# Fitting a minibinder to a helix of CbiX

An exposed helix poses an awkward chemical problem. Its nonpolar patches lie among charged and polar side chains, so a binder has to cover the former while leaving the latter either water or a suitable partner. Here the helix belongs to the cobalamin biosynthesis protein CbiX from Methylomonas, and the binder is a helical protein of 84 residues. All structures and shifts in binding below come from computation, not experiment.

Target sequence: MNTHLLLVAHGSRLEQANDEIRRLADTLAIGSRYAGVACAFLEIAEPSISDGLRRQIAAGARRIVVLPYFLAAGRHVGIDIPAQVEGMRCQAPEVEILIAEHLGSAAAMRPVLLDLAFDCLGELS

Starting binder: SPMTPEEFEDFLRKVIRNFVEASGGKEPTERQLRALIRSLRRQLRKHKRARGLDPEITEEEDRELIRFIHRTIRENREEYRRRQ

In silico complex, binder last:
Amino acid sequence: MNTHLLLVAHGSRLEQANDEIRRLADTLAIGSRYAGVACAFLEIAEPSISDGLRRQIAAGARRIVVLPYFLAAGRHVGIDIPAQVEGMRCQAPEVEILIAEHLGSAAAMRPVLLDLAFDCLGELS
Amino acid sequence: SPMTPEEFEDFLRKVIRNFVEASGGKEPTERQLRALIRSLRRQLRKHKRARGLDPEITEEEDRELIRFIHRTIRENREEYRRRQ
């Protein structure tokens, strides 16, 4: 099955922040099992989640994993992203669209955070 | 925590808005409309379970849901066309 990944972030008026997300998506694509990796934004920045999903479907995706790049499970993770995905599911029922757990829920988050903090101490020494 | 009735209605409106936008404002096919109705019935049952209610959808609730879906599709299609 042809699987694509869609990295979803909030979107910012500061384009540098949006570009960071776009570069992250490009990094995730390198050597990955996914047939395509793209990013999309809940608001402000392009593409929107709907546009991102539509583009991947047009590119031949039969399965899309939506990956929320959010640290906390707030309204965006719990309501807004599921609503946008459900709208697309109903329009393209032949495509399987899955929503992964948000980034902040990953078990690996604890060691990543502690490493980041520790690296700061190493720079002081 | 379960959604309040107002939050749940807002969620349904978002689903329908995105359904209409995903098609570019085109009239939904019968297949797409049936998929949306099935989906929103599932969401209503889920919402009722989360609130500790009997998840079975009554005939009255189903009729209200169907009317809401049709009205909301119409409203969102009109809004989409106006923006073009």
């Amino acid at each position: 099955m042809n699987t694509h990944l869609l990295l979803v972030a909030h979107g910012s008026r500061l384009e540098q922040a949006n570009d960071e997300i776009r570069r992250l998506a490009d990094t995730l694509a390198i050597g990955s099992r996914y047939a395509g990796v793209a990013c999309a934004f809940l608001e402000i920045a392009e593409p929107s989640i709907s546009d991102g999903l539509r583009r991947q479907i047009a590119a031949g995706a039969r399965r899309i994993v939506v990956l929320p790049y959010f640290l906390a499970a707030g309204r965006h993770v719990g309501i807004d992203i599921p609503a946008q995905v459900e709208g697309m599911r109903c329009q393209a029922p032949e495509v399987e669209i899955l929503i992964a757990e948000h980034l902040g829920s990953a078990a690996a988050m604890r060691p990543v955070l502690l490493d980041l903090a520790f690296d700061c101490l190493g720079e002081l020494s | 925590s379960p959604m309040t009735p107002e939050e749940f209605e807002d969620f349904l409106r978002k689903v329908i808005r995105n359904f209409v936008e995903a098609s570019g404002g085109k009239e939904p096919t019968e297949r797409q409309l049936r998929a949306l109705i099935r989906s929103l019935r599932r969401q209503l049952r889920k919402h009722k379970r989360a609130r500790g209610l009997d998840p079975e959808i009554t005939e009255e609730e189903d009729r209200e849901l169907i009317r809401f879906i049709h009205r909301t599709i119409r409203e969102n299609r009109e809004e989409y066309r106006r923006r073009q």

Each design is built on the running best, initially the starting binder, and compared with it. Residues belong to the binder unless marked as the target's.

## The two helices facing target C90 and Q91

What does R31P+L36I do? On the binder's second helix, R31 grazes target P93 and E94, while L36 rests against target C90.

Prediction: The pair is tolerated but brings no gain, so it is not kept. I36 still meets target C90, P31 has no lasting contact, and D10 loses its salt bridge to target R75. Either aliphatic side chain seems to serve at position 36.

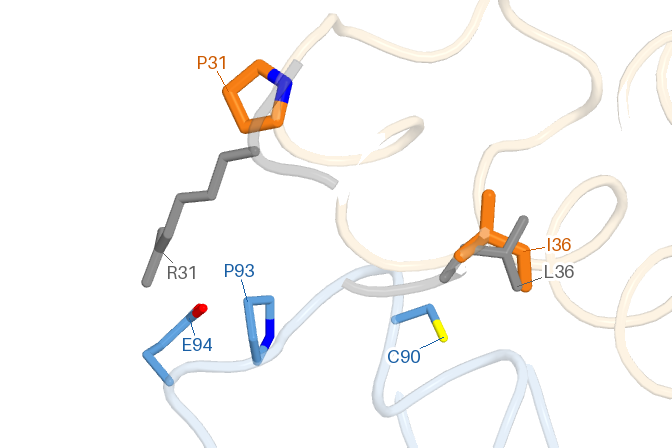
R31P+L36I beside target C90, P93 and E94, with old side chains gray, new ones orange and target residues blue. The close-ups each come from a single predicted structure, whose polar contacts are dashed; the discussion ignores those that don't recur across predictions.

How does V15M+F19T+V20A fare? On the first helix, V15 touches target A83 and E86, F19 lies against target C90 and Q91, and V20 has no steady partner.

Prediction: This design comes out far behind, with no reliable bound arrangement. Losing the broad aromatic face of F19 is a plausible cause, though the changes cannot be separated.

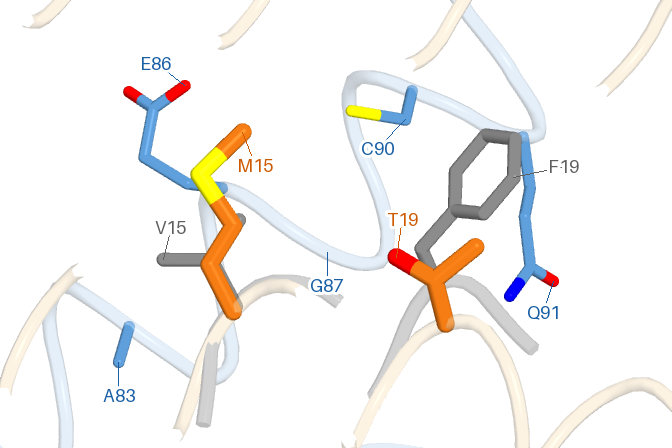
V15M and F19T with target A83, E86, C90 and Q91.

What about A22I? The methyl group of A22 sits against target M88 and Q91.

Prediction: The change is predicted to stabilize the complex and joins the running best. I22 keeps both neighbors and adds target G87, although E21 loses a backbone hydrogen bond to target R54. Glycine leaves a hollow on a helix, which the larger side chain probably fills.

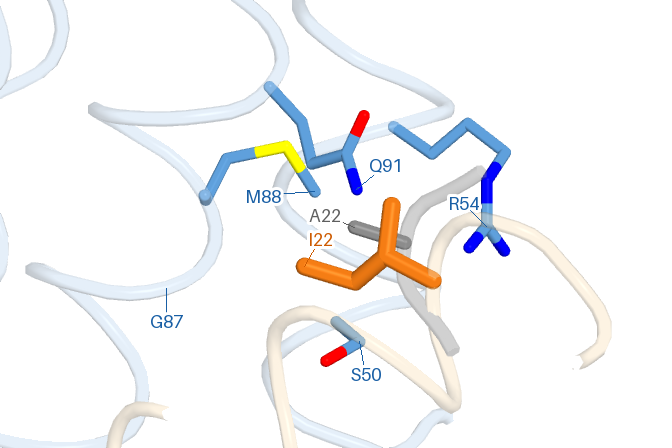
A22I among target G87, M88 and Q91.

## Along the first helix, from target D80 to M88

What follows from K14R? K14 forms a salt bridge with target D80 but also lies near the positive charge of target R75.

Prediction: Arginine comes out behind. Both the attraction and the repulsion persist, so the contacts alone do not explain the loss.

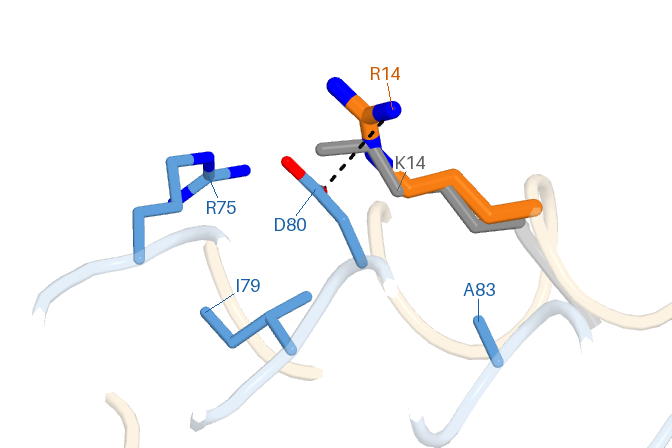
K14R near target R75 and D80.

Where does V15I+S23G land? V15 meets target A83 and E86, while S23 only brushes target Q91.

Prediction: It comes out far ahead and becomes the running best. I15 has the same partners, and G23 stays marginal. K14 now reaches target I79, and I22 gains contact with target S50 and a backbone hydrogen bond to target R54, while a few contacts earlier in the helix disappear. An extra carbon at position 15 may tighten the fit, but this pair cannot apportion the credit.

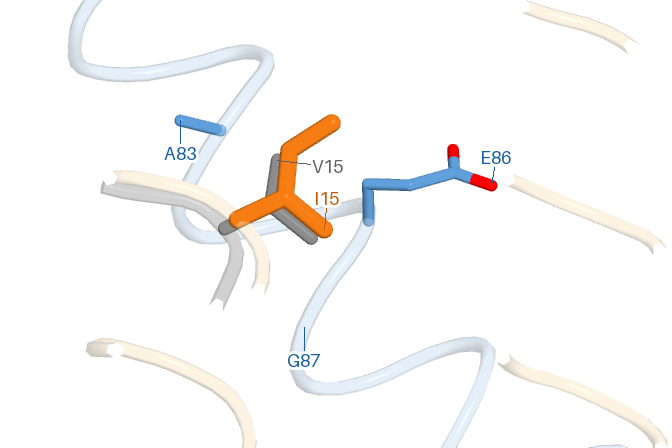
V15I against target A83, E86 and G87.

What happens with I22L+A35L? I22 nestles among target S50, G87, M88 and Q91, and A35 touches target C90 and P93.

Prediction: The pair is predicted to destabilize the complex severely. L22 keeps the packing partners but loses the backbone hydrogen bond to target R54, and L35 loses target C90. Different branching at 22 or extra bulk at 35 could shift the binder.

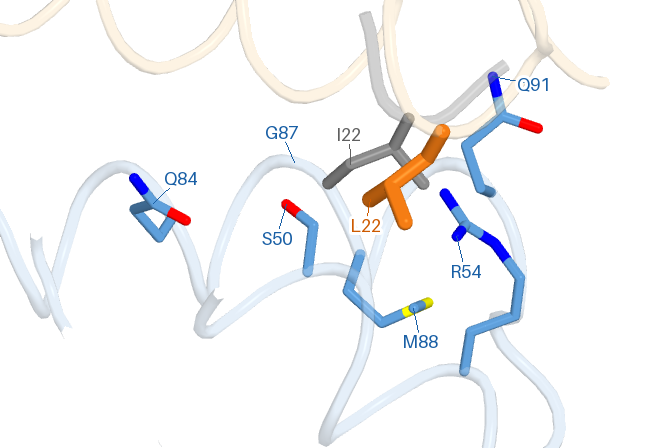
I22L with target S50, R54, G87, M88 and Q91.

How does K14L+K26E+N76S compare? K14 leans on target I79, close to target R75. Neither K26, in a loop, nor N76, on the third helix, has a steady target contact.

Prediction: The combination is predicted to be advantageous, and all three changes carry forward. L14 settles against target A83, while the other two remain out of contact. Replacing a charge near target R75 with nonpolar packing is the likeliest explanation, though it is not isolated.

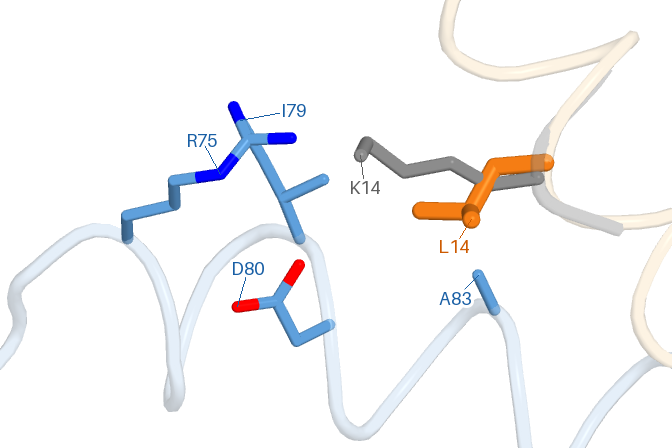
K14L beside target R75, I79, D80 and A83.

## Around target A83 and E86

What comes of G23S+S39A+I73L? S39 hydrogen-bonds to target E86, G23 skims target Q91, and I73 lies outside the interface.

Prediction: This design falls far behind. A39 still touches target E86 but has no hydroxyl to offer its carboxylate, and the other changes add no contacts. The missing hydrogen bond may be responsible, as may the return of serine at 23.

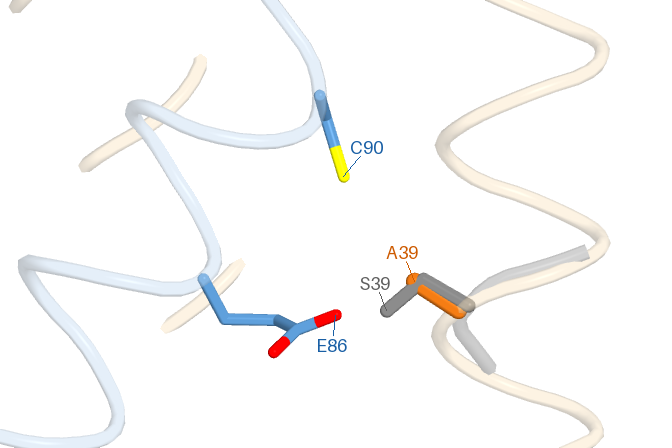
S39A next to target E86 and C90.

And F11M+R31V+A35L? F11 covers target I79 and A83, R31 now rests on target P93, and A35 meets target C90 and P93.

Prediction: Together they are predicted to be very damaging. M11 loses target A83, V31 disengages, and L35 loses target C90. The hydrogen bonds from N18 and Q32 to the target backbone also go. A35L has now appeared in two poor designs, suggesting limited room there without proving it.

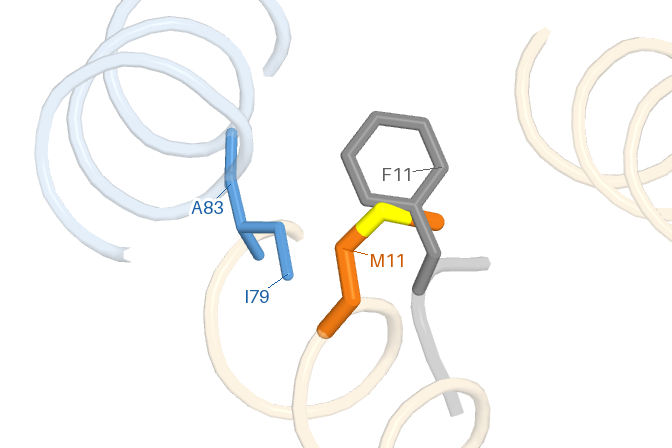
F11M over target I79 and A83.

What is the effect of E9R+L14R? E9 has no regular target partner, and L14 touches target A83.

Prediction: The modelled complex is much less stable. R14 makes a salt bridge with target D80 but brings positive charge back beside target R75, while R9 stays unengaged. The bridge apparently fails to repay the combined costs.

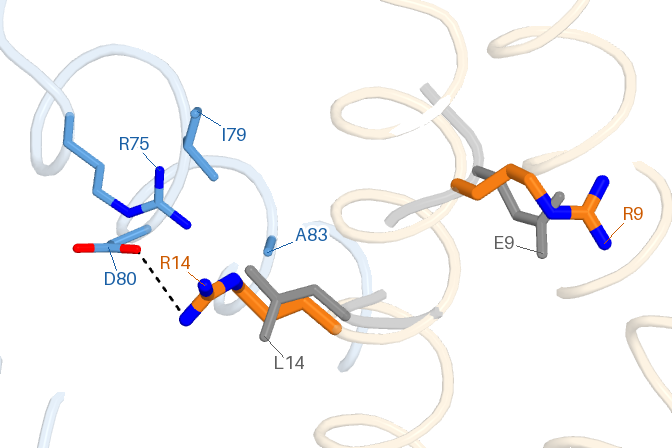
E9R+L14R with target R75, D80 and A83.

How does I15K+N18T turn out? I15 sits against target A83 and E86. N18 hydrogen-bonds to the backbone of target A83 and touches target Q84.

Prediction: It trails by a wide margin. K15 finds no steady partner, T18 makes only glancing contact, and F11 and L14 lose their packing too. A charge is probably hard to bury at 15, and threonine may be too short to replace the amide at 18.

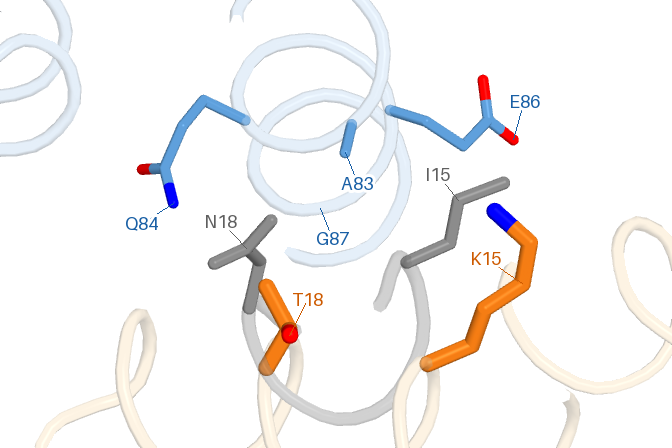
I15K+N18T near target A83, Q84 and E86.

What does I15V do alone? It removes one carbon from the side chain lying on target A83 and E86.

Prediction: Valine comes out far behind. It keeps those neighbors, but R31 loses target P93 and Q32 loses packing and a backbone hydrogen bond at target Q91. This isolates a predicted preference for isoleucine, perhaps because its bulk seats both binder helices.

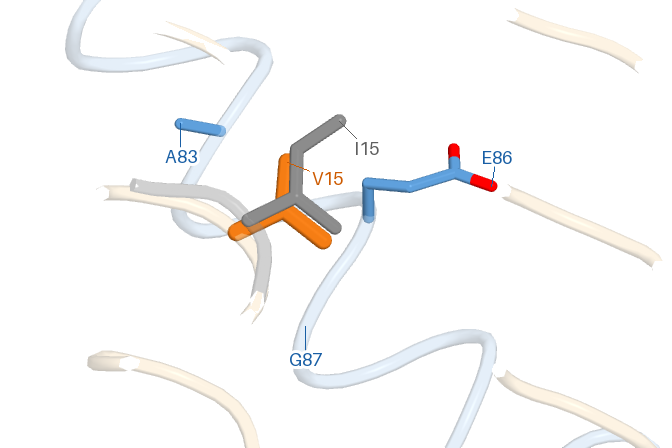
I15V beside target A83, E86 and G87.

## On either side of target Q84 and G87

Where does I22S+G23V+T72A fall? I22 occupies the patch around target G87 and M88, G23 is at the fringe of target Q91, and T72 has no steady contact.

Prediction: The set is predicted to be severely damaging, and no dependable placement emerges. Small, polar serine would plausibly leave the patch unfilled, though valine at 23 could also interfere.

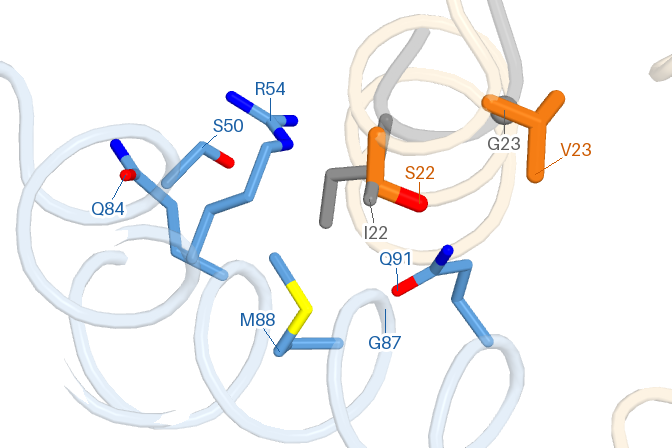
I22S and G23V with target R54, G87, M88 and Q91.

What about L14R+S39A+A50E? L14 contacts target A83, S39 hydrogen-bonds to target E86, and A50 is off the interface.

Prediction: This combination ends up far behind. R14 pairs with target D80, A39 loses the hydrogen bond, and E50 remains out of contact. Once more, a new salt bridge seems unable to offset what is given up.

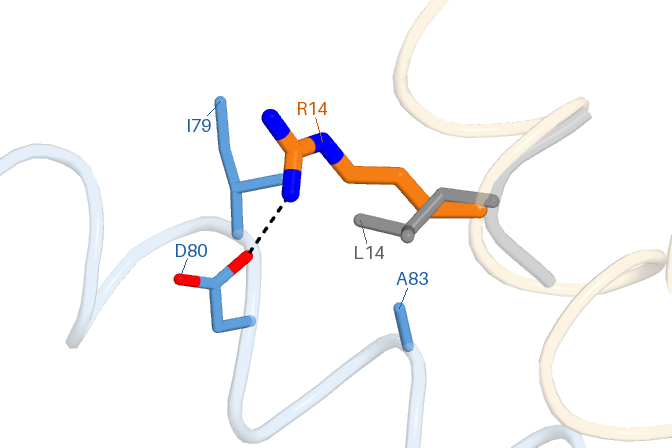
L14R near target I79, D80 and A83.

How does N18Y+Q32N+L36Y perform? N18 hydrogen-bonds to the backbone of target A83, Q32 to both backbone and side chain of target Q91, and L36 touches target C90.

Prediction: It is predicted to destabilize the complex greatly, leaving the bound arrangement uncertain. The tyrosines may crowd the interface, and the shorter amide at 32 may not reach its partner.

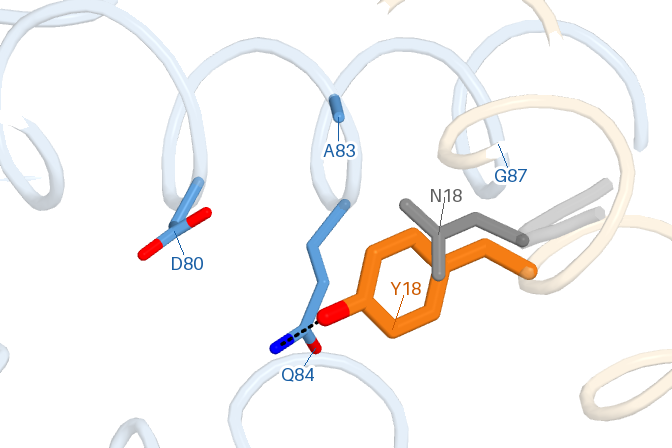
N18Y among target D80, A83, Q84 and G87.

What results from L14W+N18W+Q43N? L14 and N18 both engage target A83, while Q43 hardly reaches target E86.

Prediction: The design lags far behind and cannot be placed with confidence. Two tryptophans a helical turn apart are probably too bulky for such a close approach.

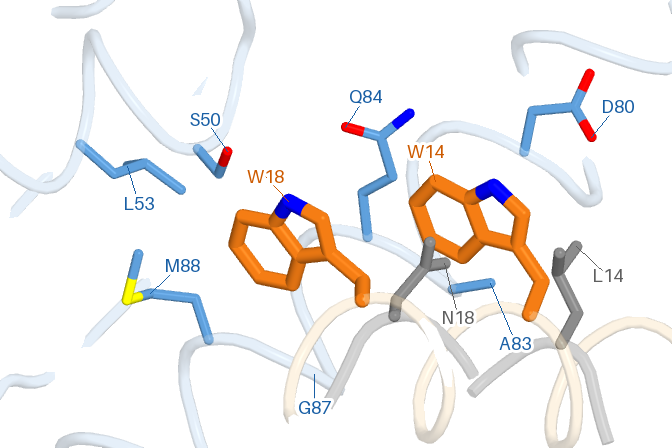
L14W and N18W, laid onto the running best's pose, with target D80, A83, Q84 and G87.

And I22W alone? I22 touches target S50, G87, M88 and Q91, with a backbone hydrogen bond to target R54.

Prediction: Tryptophan is predicted to be highly damaging. It adds packing against target R54 but cedes target G87 to F19. N18 loses its hydrogen bond, and A35 loses target P93. The large ring seems to fit only by displacing other parts of the binder.

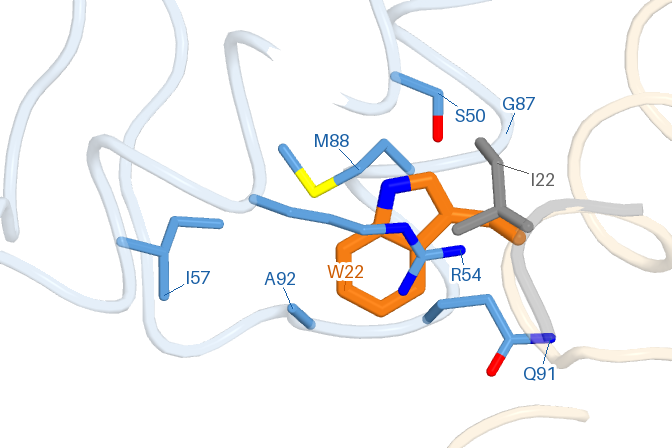
I22W with target S50, R54, G87, M88 and Q91.

What does N18T+Q32L bring? The amides of N18 and Q32 hydrogen-bond to target A83 and Q91, respectively.

Prediction: The pair comes out behind. T18 touches target Q84 and G87, and L32 stays against target Q91, but neither keeps the hydrogen bonds. I22 also loses several contacts. New contacts earlier in the first helix apparently do not compensate.

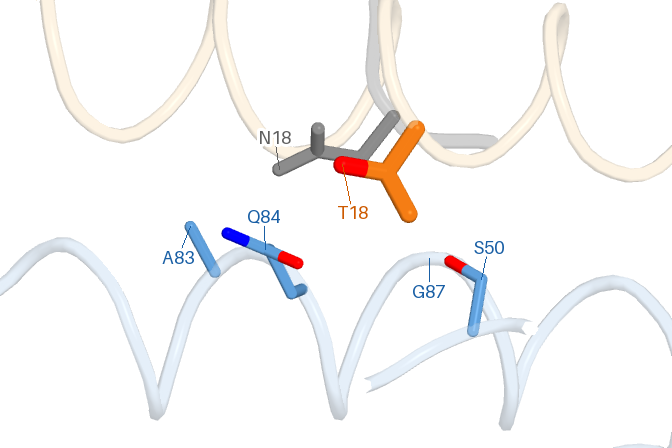
N18T beside target A83, Q84 and G87.

## The whole interface

The overall best design carries K14L+V15I+A22I+S23G+K26E+N76S. It comes out far ahead of the starting binder in the prediction, with a confidently modelled interface.

Final binder: SPMTPEEFEDFLRLIIRNFVEIGGGEEPTERQLRALIRSLRRQLRKHKRARGLDPEITEEEDRELIRFIHRTIRESREEYRRRQ

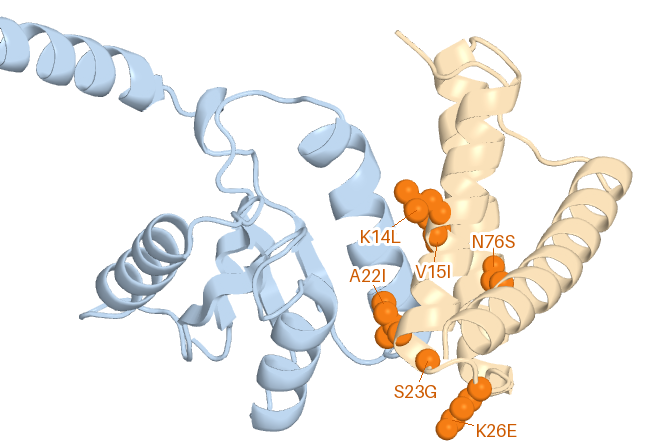
The final complex, with the target pale blue, the binder pale orange and side chains that differ from the start as orange spheres.

The predictions favor a closely fitted nonpolar stripe on the binder's first helix. F11, L14 and I15 surround target A83, F19 covers target C90 and Q91, and I22 sits by target G87 and M88. The firmest evidence is for isoleucine, which beats valine at 15 and both alanine and tryptophan at 22 in single changes. On the second helix, a small A35 and an aliphatic residue at 36 appear to suit target C90, with R31 resting on target P93.

They also favor polar partners around that stripe: the amides of N18 and Q32 for target A83 and Q91, and the hydroxyl of S39 and the charge of R42 for target E86. These preferences rest on combined changes or, for R42, on the modelled structure alone.

The predictions argue against arginine at 14 and tryptophan at 22. More tentatively, they warn against a charge at 15, large rings at 18, extra bulk at 35, and giving up either the interface phenylalanines or the hydrogen bonds beside them.